Changes to a nanobody against a plant NTF2-related export protein

The target is an NTF2-related export protein from Spermatophyta: MDKDCEKLGVEEQLEMVAKTFVEHYYRLFDTARLALPSLYHQTSILSFEGQKVHGVEEIGRKLAQLPFDQCRHFVSTVDCQPSPFAGGILVFVSGNLQLPGEEHLLKFSQMFQLVPTQQGSFFVQNDIFRLNYG

The starting nanobody, numbered sequentially along its chain, is: ELQLVESGGGLVQAGGSLTVSCAASGRTISNLALAWSRQAPGKERELVAGIYTDNYAEYADTVKGRFTISRDNAKNTLYLQMNSLKPEDTAMYYCAAREGFSLFKASAFEYWGQGTQVTVSG

Predicted structure:
Amino acid sequence: MDKDCEKLGVEEQLEMVAKTFVEHYYRLFDTARLALPSLYHQTSILSFEGQKVHGVEEIGRKLAQLPFDQCRHFVSTVDCQPSPFAGGILVFVSGNLQLPGEEHLLKFSQMFQLVPTQQGSFFVQNDIFRLNYG
Amino acid sequence: ELQLVESGGGLVQAGGSLTVSCAASGRTISNLALAWSRQAPGKERELVAGIYTDNYAEYADTVKGRFTISRDNAKNTLYLQMNSLKPEDTAMYYCAAREGFSLFKASAFEYWGQGTQVTVSG
Repeated sequence: MDKDCEKLGVEEQLEMVAKTFVEHYYRLFDTARLALPSLYHQTSILSFEGQKVHGVEEIGRKLAQLPFDQCRHFVSTVDCQPSPFAGGILVFVSGNLQLPGEEHLLKFSQMFQLVPTQQGSFFVQNDIFRLNYG
Repeated sequence: ELQLVESGGGLVQAGGSLTVSCAASGRTISNLALAWSRQAPGKERELVAGIYTDNYAEYADTVKGRFTISRDNAKNTLYLQMNSLKPEDTAMYYCAAREGFSLFKASAFEYWGQGTQVTVSG
């Protein structure tokens, strides 16, 4: 099943994890935002337009309260780097956010730090989201 | 502690159908990614289907179009409907669960059941 993963170098594996995570994250955000807390940890920090919230419960509440029902993210770029923190992956996303009833797309940027568990899964340790006004 | 118990395996003729179930206890499955894997005699364990917290499903090419994974969070149960069964589907089928994000691969799953045997006679 993952025969192609066995052939990948370290950098290519890091890129695959980052890109696949981004697809997964925004699918959840756009279709099942209440499921997003499962990607965070009690030590996680989300900065959303400058507001910092901590931990799975507060992050879940913040995400649930956003006025982004039926929104759609269109990802333009995904960049990633290895992070020295706990073997993590820094992921930087730029793209556009579509809201129902709005003709204009909103530009956004988002940074994630993914940190591995002992079992090889990842959780979002840090998350910074910004709408780009110009 | 999360515990997973499979059931519903058995002997079935080629071309037939079978549903296997996985009952979870100890915690809810609503925030978990879940999967079915299988291991045939003399072969390595392979993931056959996975389902995420938003019910998005992925399938191995060998079962795509024939198998359907589903979950019932209210009953805390995971299902695998297997149609058009082939002798090659004969295997021990295992339920698996994980937290967080990972690529679709067996090594990423933390919790495993003991399995249920499916035997397809041809």

All structures and binding effects described here are predicted, and none has been measured.

1. The mutant with lysine in place of Tyr52, tyrosine in place of Gly100 and methionine in place of Phe104 is predicted to be a severely compromised binder. In the starting design, Tyr52 rests on target His24, Phe104 rests on target Met1, and Gly100 grazes target Ser38, Leu39 and Phe122. A ring may not fit where the glycine sits, but the mutant has no reliable pose to check. The starting design remains the incumbent.

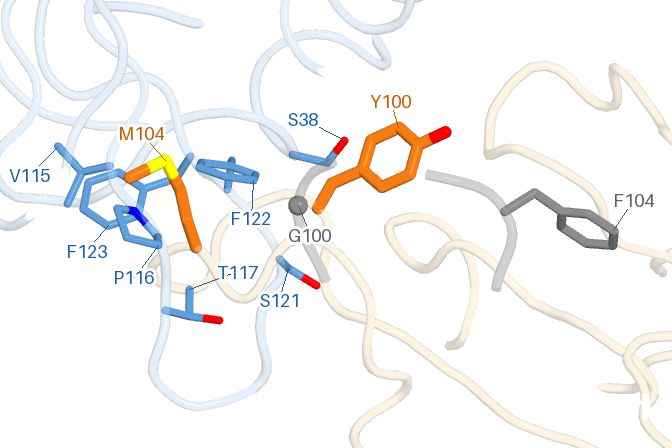
Methionine in place of Phe104 and tyrosine in place of Gly100 are overlaid on the earlier pose near target Ser38 and Phe122, with old side chains gray, new ones orange and target residues blue. Dashes in these pictures mark polar contacts in a single prediction; some don't hold up in repeat predictions, and the text doesn't count them.

2. Putting glycine in place of Ser102, arginine in place of Lys105 and glutamine in place of Glu110 greatly stabilizes the modelled complex. These CDR3 changes loosen position 102's contact with target Ser121, move position 105's light touch from target Asp2 to Met16, and keep position 110 against target Gln119. The contacts do not explain so large a gain. All three changes carry forward in the new incumbent.

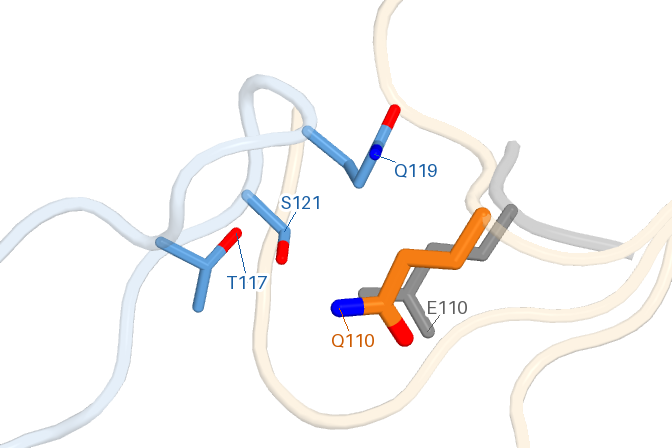
Glutamine in place of Glu110 is shown with target Thr117, Gln119 and Ser121.

3. Serine in place of Phe101, with glycine in place of Ala108 and tyrosine in place of Phe109, is worth a look because it sharply impairs predicted binding. Phe101 lies against target Thr20, Phe21 and His24 and makes a backbone hydrogen bond with target Phe122, whereas the other two residues only skim the surface. Losing that ring is the likeliest reason no dependable pose emerges. The incumbent stays.

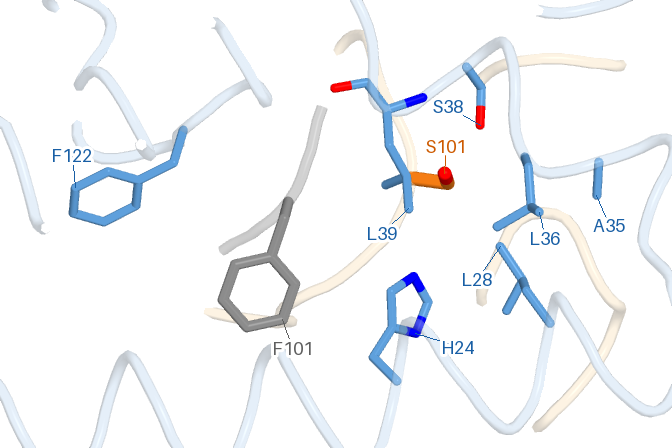
Serine in place of Phe101 is overlaid on the earlier pose near target His24, Leu39 and Phe122.

4. With glycine in place of Asn31, alanine in place of Arg98 and aspartate in place of Ser107, the mutant is expected to be a far poorer binder. The original residues only brush the target, Asn31 of CDR1 at Ser38, Arg98 at Ser121, and Ser107 at Gln119 and Gly120. Such light contacts do not explain why the mutant cannot be placed with confidence, and it is dropped.

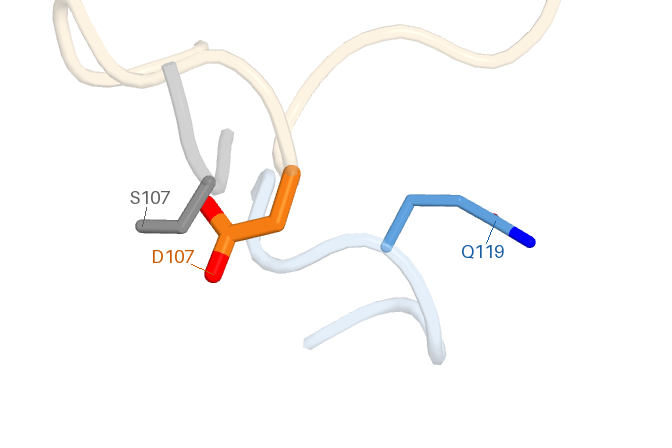
Aspartate in place of Ser107 appears beside target Gln119.

5. The computed outcome of tryptophan in place of Asp54, serine in place of Glu99 and tyrosine in place of Phe101 is a much less stable complex. Asp54 in CDR2 forms a salt bridge with target Arg27, which tryptophan cannot do, and a hydroxyl on the Phe101 ring may be hard to accommodate. Glu99 bonds to target Ser121 through its backbone, so its side chain may matter less. No trustworthy pose is available to test these ideas, and the incumbent stands.

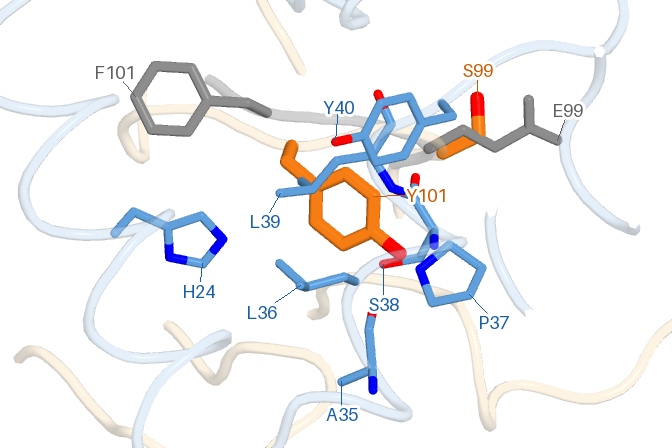
Tyrosine in place of Phe101 and serine in place of Glu99 are overlaid on the earlier pose near target His24, Ser38 and Leu39.

6. Valine in place of Tyr52, arginine in place of Gly102 and asparagine in place of Leu103 deserve attention because together they badly weaken predicted binding. Leu103 sits on Val17 and Thr20 of a target helix, a patch that probably suits a polar amide poorly. The mutant also lacks the ring that meets target His24 and adds bulk near target Ser121. Its pose is uncertain, and none of the changes is kept.

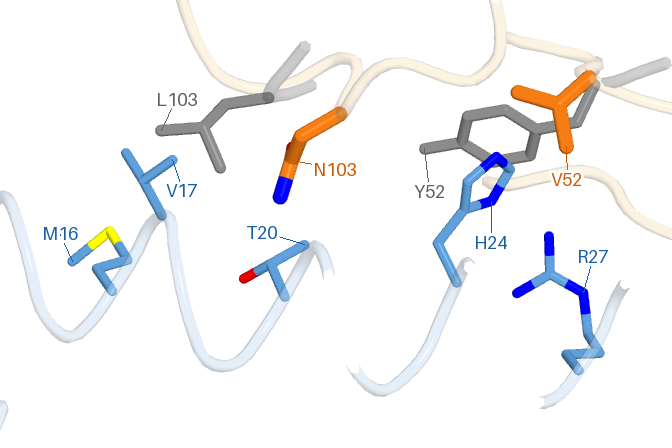
Asparagine in place of Leu103 and valine in place of Tyr52 are overlaid on the earlier pose near target Val17, Thr20 and His24.

7. The mutant carrying glutamine in place of Thr53, phenylalanine in place of Asp54 and tyrosine in place of Phe109 is modelled as a much weaker binder. Thr53 only grazes target Leu28, Ala35 and Ser38, as Phe109 does target Gln119. Loss of the charge pair between Asp54 and target Arg27 is again a plausible cause, though there is no firm pose to inspect. The incumbent is retained.

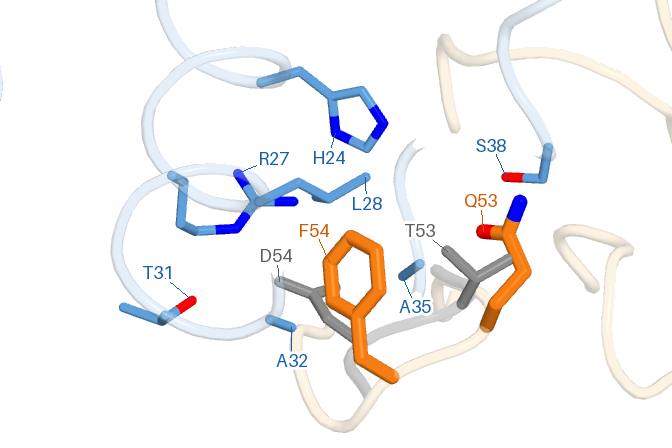
Phenylalanine in place of Asp54 and glutamine in place of Thr53 are overlaid on the earlier pose near target Arg27, Leu28 and Ala35.

8. Introducing leucine in place of Tyr52, asparagine in place of Tyr56 and isoleucine in place of Arg105 strongly destabilizes the predicted complex. The CDR2 tyrosines cover target His24 and Arg27, about a helical turn apart, while Arg105 just reaches target Met16. Flat rings suit histidine and arginine side chains, so removing both may be why no convincing pose is found. The mutant is set aside.

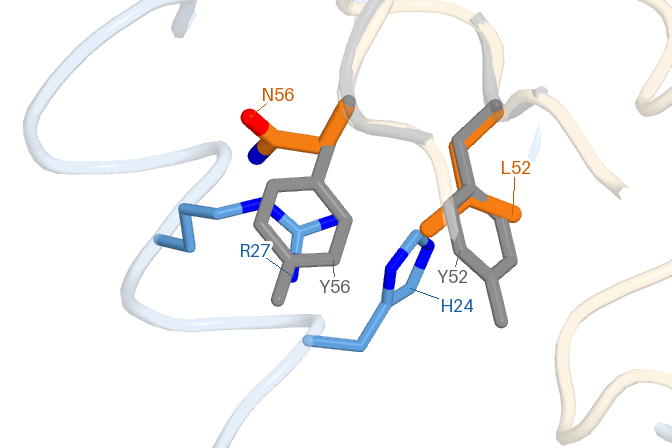
Leucine in place of Tyr52 and asparagine in place of Tyr56 are overlaid on the earlier pose near target His24 and Arg27.

9. Serine in place of Asn31, with threonine in place of Glu99 and asparagine in place of Ala108, merits a look because it impairs predicted binding. Thr99 keeps the backbone hydrogen bond to target Ser121, Ser31 still brushes target Ser38, and Asn108 still skims target Gln119 through Ser121. These unchanged contacts leave the loss unexplained, and the incumbent holds.

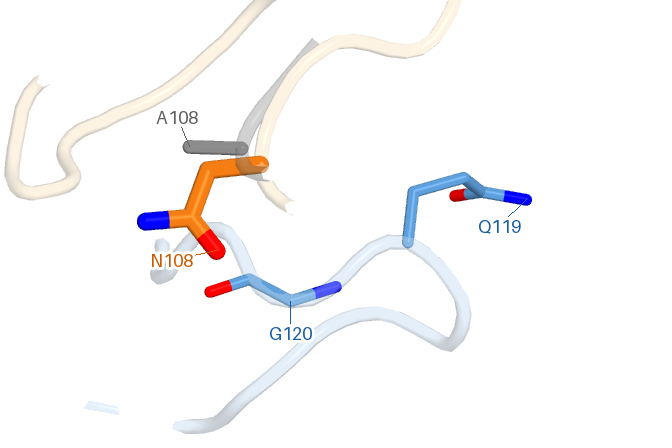
Asparagine in place of Ala108 is shown with target Gln119 and Gly120.

10. With tyrosine in place of Asn31, threonine in place of Tyr52 and leucine in place of Ala108, the mutant is predicted to bind far less well. It gives up the ring on target His24 and enlarges side chains that lie close to target Ser38 and to target Gln119 through Ser121. Either lost packing or crowding could account for its unresolved pose. Nothing carries forward.

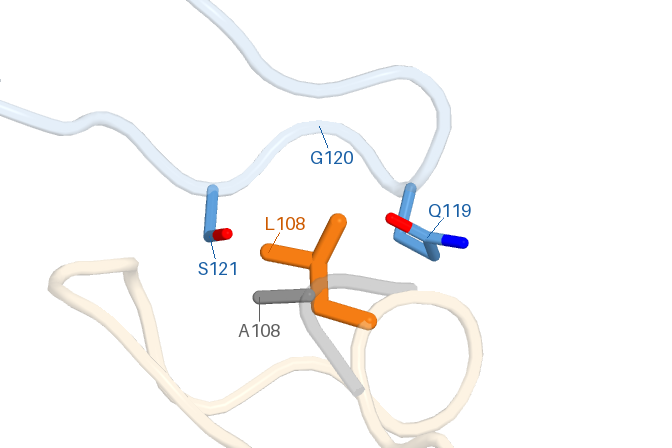
Leucine in place of Ala108 is shown with target Gln119, Gly120 and Ser121.

11. Putting lysine in place of Glu58 and leucine in place of Ala106 leaves the predicted stability of the complex about the same. Neither original residue has a steady target contact, nor does Leu106, but Lys58 forms a salt bridge with target Asp2. Framework Leu47 and the Tyr59 backbone also engage target Met1, and Arg98 settles against target Ser121. The added contacts bring no clear net benefit, so the incumbent stays.

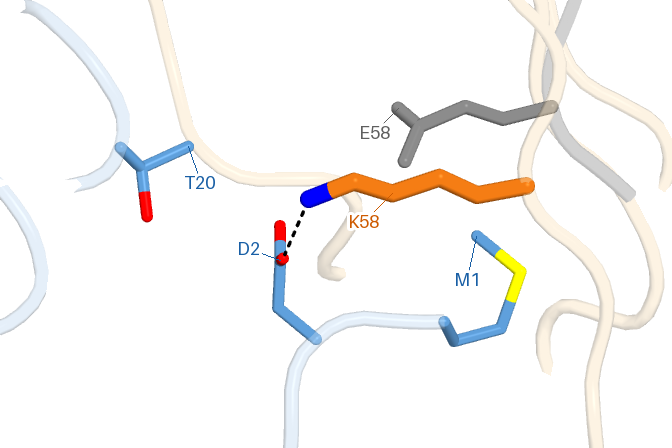
Lysine in place of Glu58 is shown with target Met1, Asp2 and Thr20.

12. Glutamine in place of Asn31 with threonine in place of Gly100 is worth examining because it greatly impairs computed binding. Gln31 extends a light contact with target Ser38 to Leu34 and Ala35. Where glycine only grazed the target, Thr100 hydrogen-bonds to the backbone of Ser38 and Phe122 and presses on Phe122. The contacts alone suggest a gain, so the cost may be strain in a loop that needs glycine. The mutant is discarded.

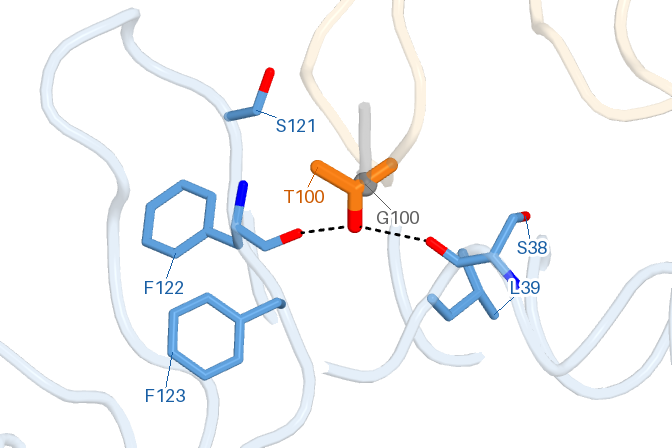
Threonine in place of Gly100 is shown with target Ser38, Leu39 and Phe122.

13. The mutant with serine in place of Asn31, histidine in place of Thr53 and valine in place of Leu103 is modelled as a heavily compromised binder. Ser31 still grazes target Ser38, and His53 meets that residue more firmly than threonine does. Val103 keeps target Val17 but trades Thr20 for Met16. The shorter side chain may cover this helix less well, though the other changes could share the blame. The incumbent remains.

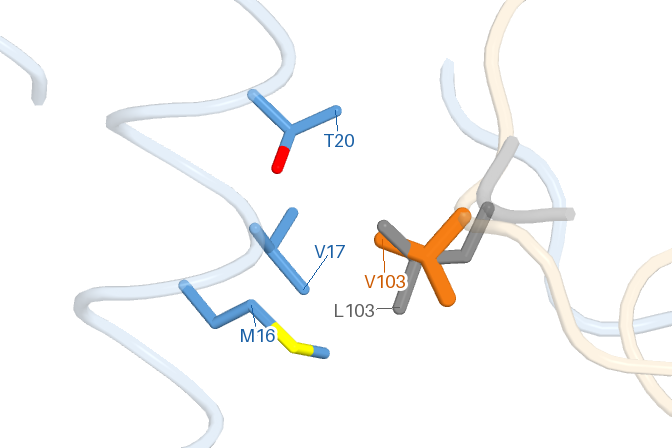
Valine in place of Leu103 is shown with target Met16, Val17 and Thr20.

14. The predicted outcome of lysine in place of Glu58 and leucine in place of Arg98 is a more stable complex. Lys58 again pairs with target Asp2, which glutamate would tend to repel, and the Leu47 and Tyr59 contacts with target Met1 return. Leu98 lies against target Ser121, which arginine only brushes, and Leu103 now reaches target Asp2. Since Lys58 brings no net gain in mutant 11, either Leu98 helps here or Leu106 offsets a benefit there. Both changes enter the new incumbent.

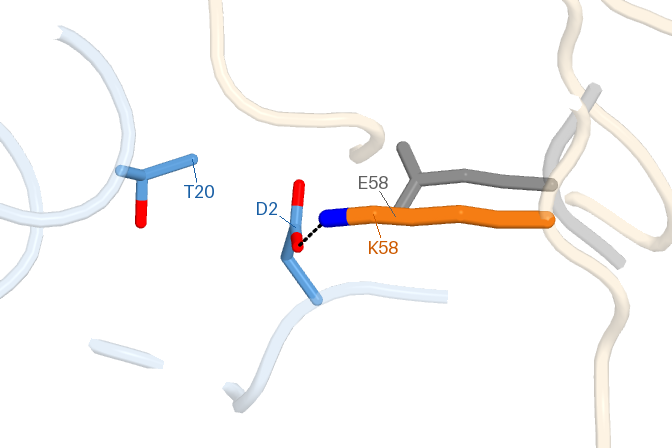
Lysine in place of Glu58 is shown with target Asp2 and Thr20.

15. Valine in place of Tyr52, glutamine in place of Asp54 and tyrosine in place of Lys58 are of interest because together they severely weaken predicted binding. They strip CDR2 of its ring on target His24 and of the charges that pair with target Arg27 and Asp2. Any of these losses could contribute to the lack of a credible pose, and the incumbent is kept.

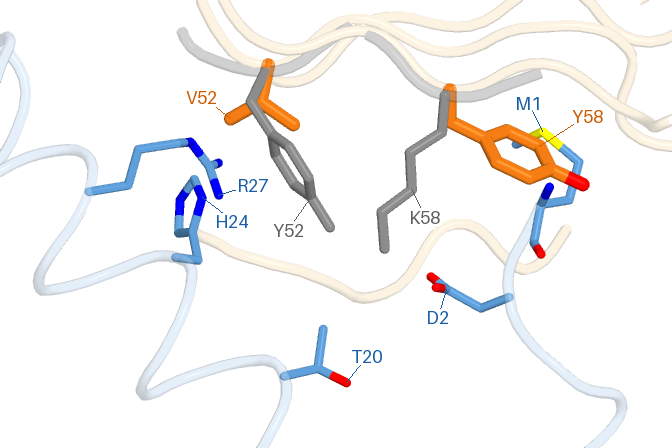
Tyrosine in place of Lys58 and valine in place of Tyr52 are overlaid on the earlier pose near target Asp2, His24 and Arg27.

16. The mutant with serine in place of Gly102 and aspartate in place of Phe104 is expected to be a much poorer binder. In the incumbent, Gly102 brushes target Ser121, while Phe104 rests on target Met1 and hydrogen-bonds through its backbone to target Asp2. The mutant has no settled pose, whereas the starting design has one with Ser102. Suspicion therefore falls mainly on Asp104, which removes a hydrophobic ring and puts a like charge near target Asp2. Neither change is adopted.

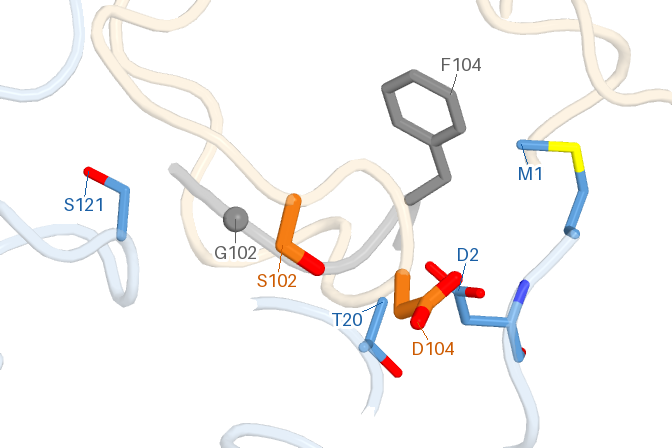
Aspartate in place of Phe104 and serine in place of Gly102 are overlaid on the earlier pose near target Met1, Asp2 and Ser121.

The best design overall is mutant 14, which carries Lys58, Leu98, Gly102, Arg105 and Gln110 and is predicted to bind far better than the start, with a confidently modelled interface: ELQLVESGGGLVQAGGSLTVSCAASGRTISNLALAWSRQAPGKERELVAGIYTDNYAKYADTVKGRFTISRDNAKNTLYLQMNSLKPEDTAMYYCAALEGFGLFRASAFQYWGQGTQVTVSG

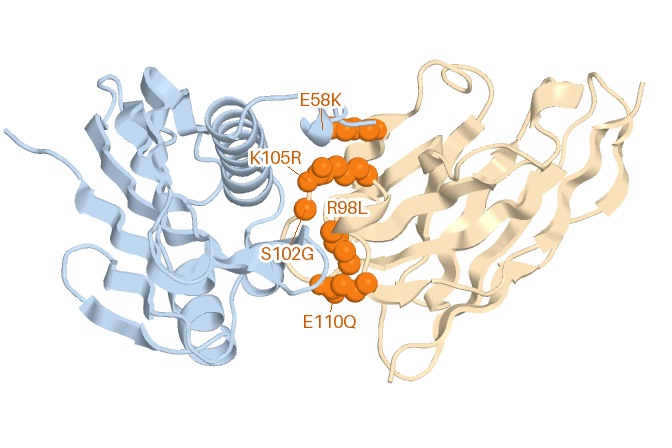
The whole final complex is shown with the target pale blue, the binder pale orange and side chains that differ from the start as orange spheres.

Against this target, the predictions favor aromatic and hydrophobic side chains along the helix from Met16 to Leu28. The binder supplies Phe101 against target Thr20, Phe21 and His24, Leu103 against Met16, Val17 and Thr20, and Tyr52 and Tyr56 against His24 and Arg27. They also favor complementary charges, with Asp54 at target Arg27, Lys58 at target Asp2 and, in the final model, Arg105 at target Glu6. Hydrophobic Leu47 and Phe104 cover target Met1. Uncharged Leu98 and Gln110 meet target Ser121, by packing and a hydrogen bond respectively, and backbone hydrogen bonds from binder positions 59, 99, 101 and 104 complete the interface.

The predictions favor keeping glycine at binder positions 100 and 102. They argue against removing the interface rings, neutralizing Asp54, making Leu103 shorter or polar, or placing an acid near target Asp2. Because every mutant combines changes, these single-position preferences are inferences, and extra contacts alone are no assurance of better predicted binding.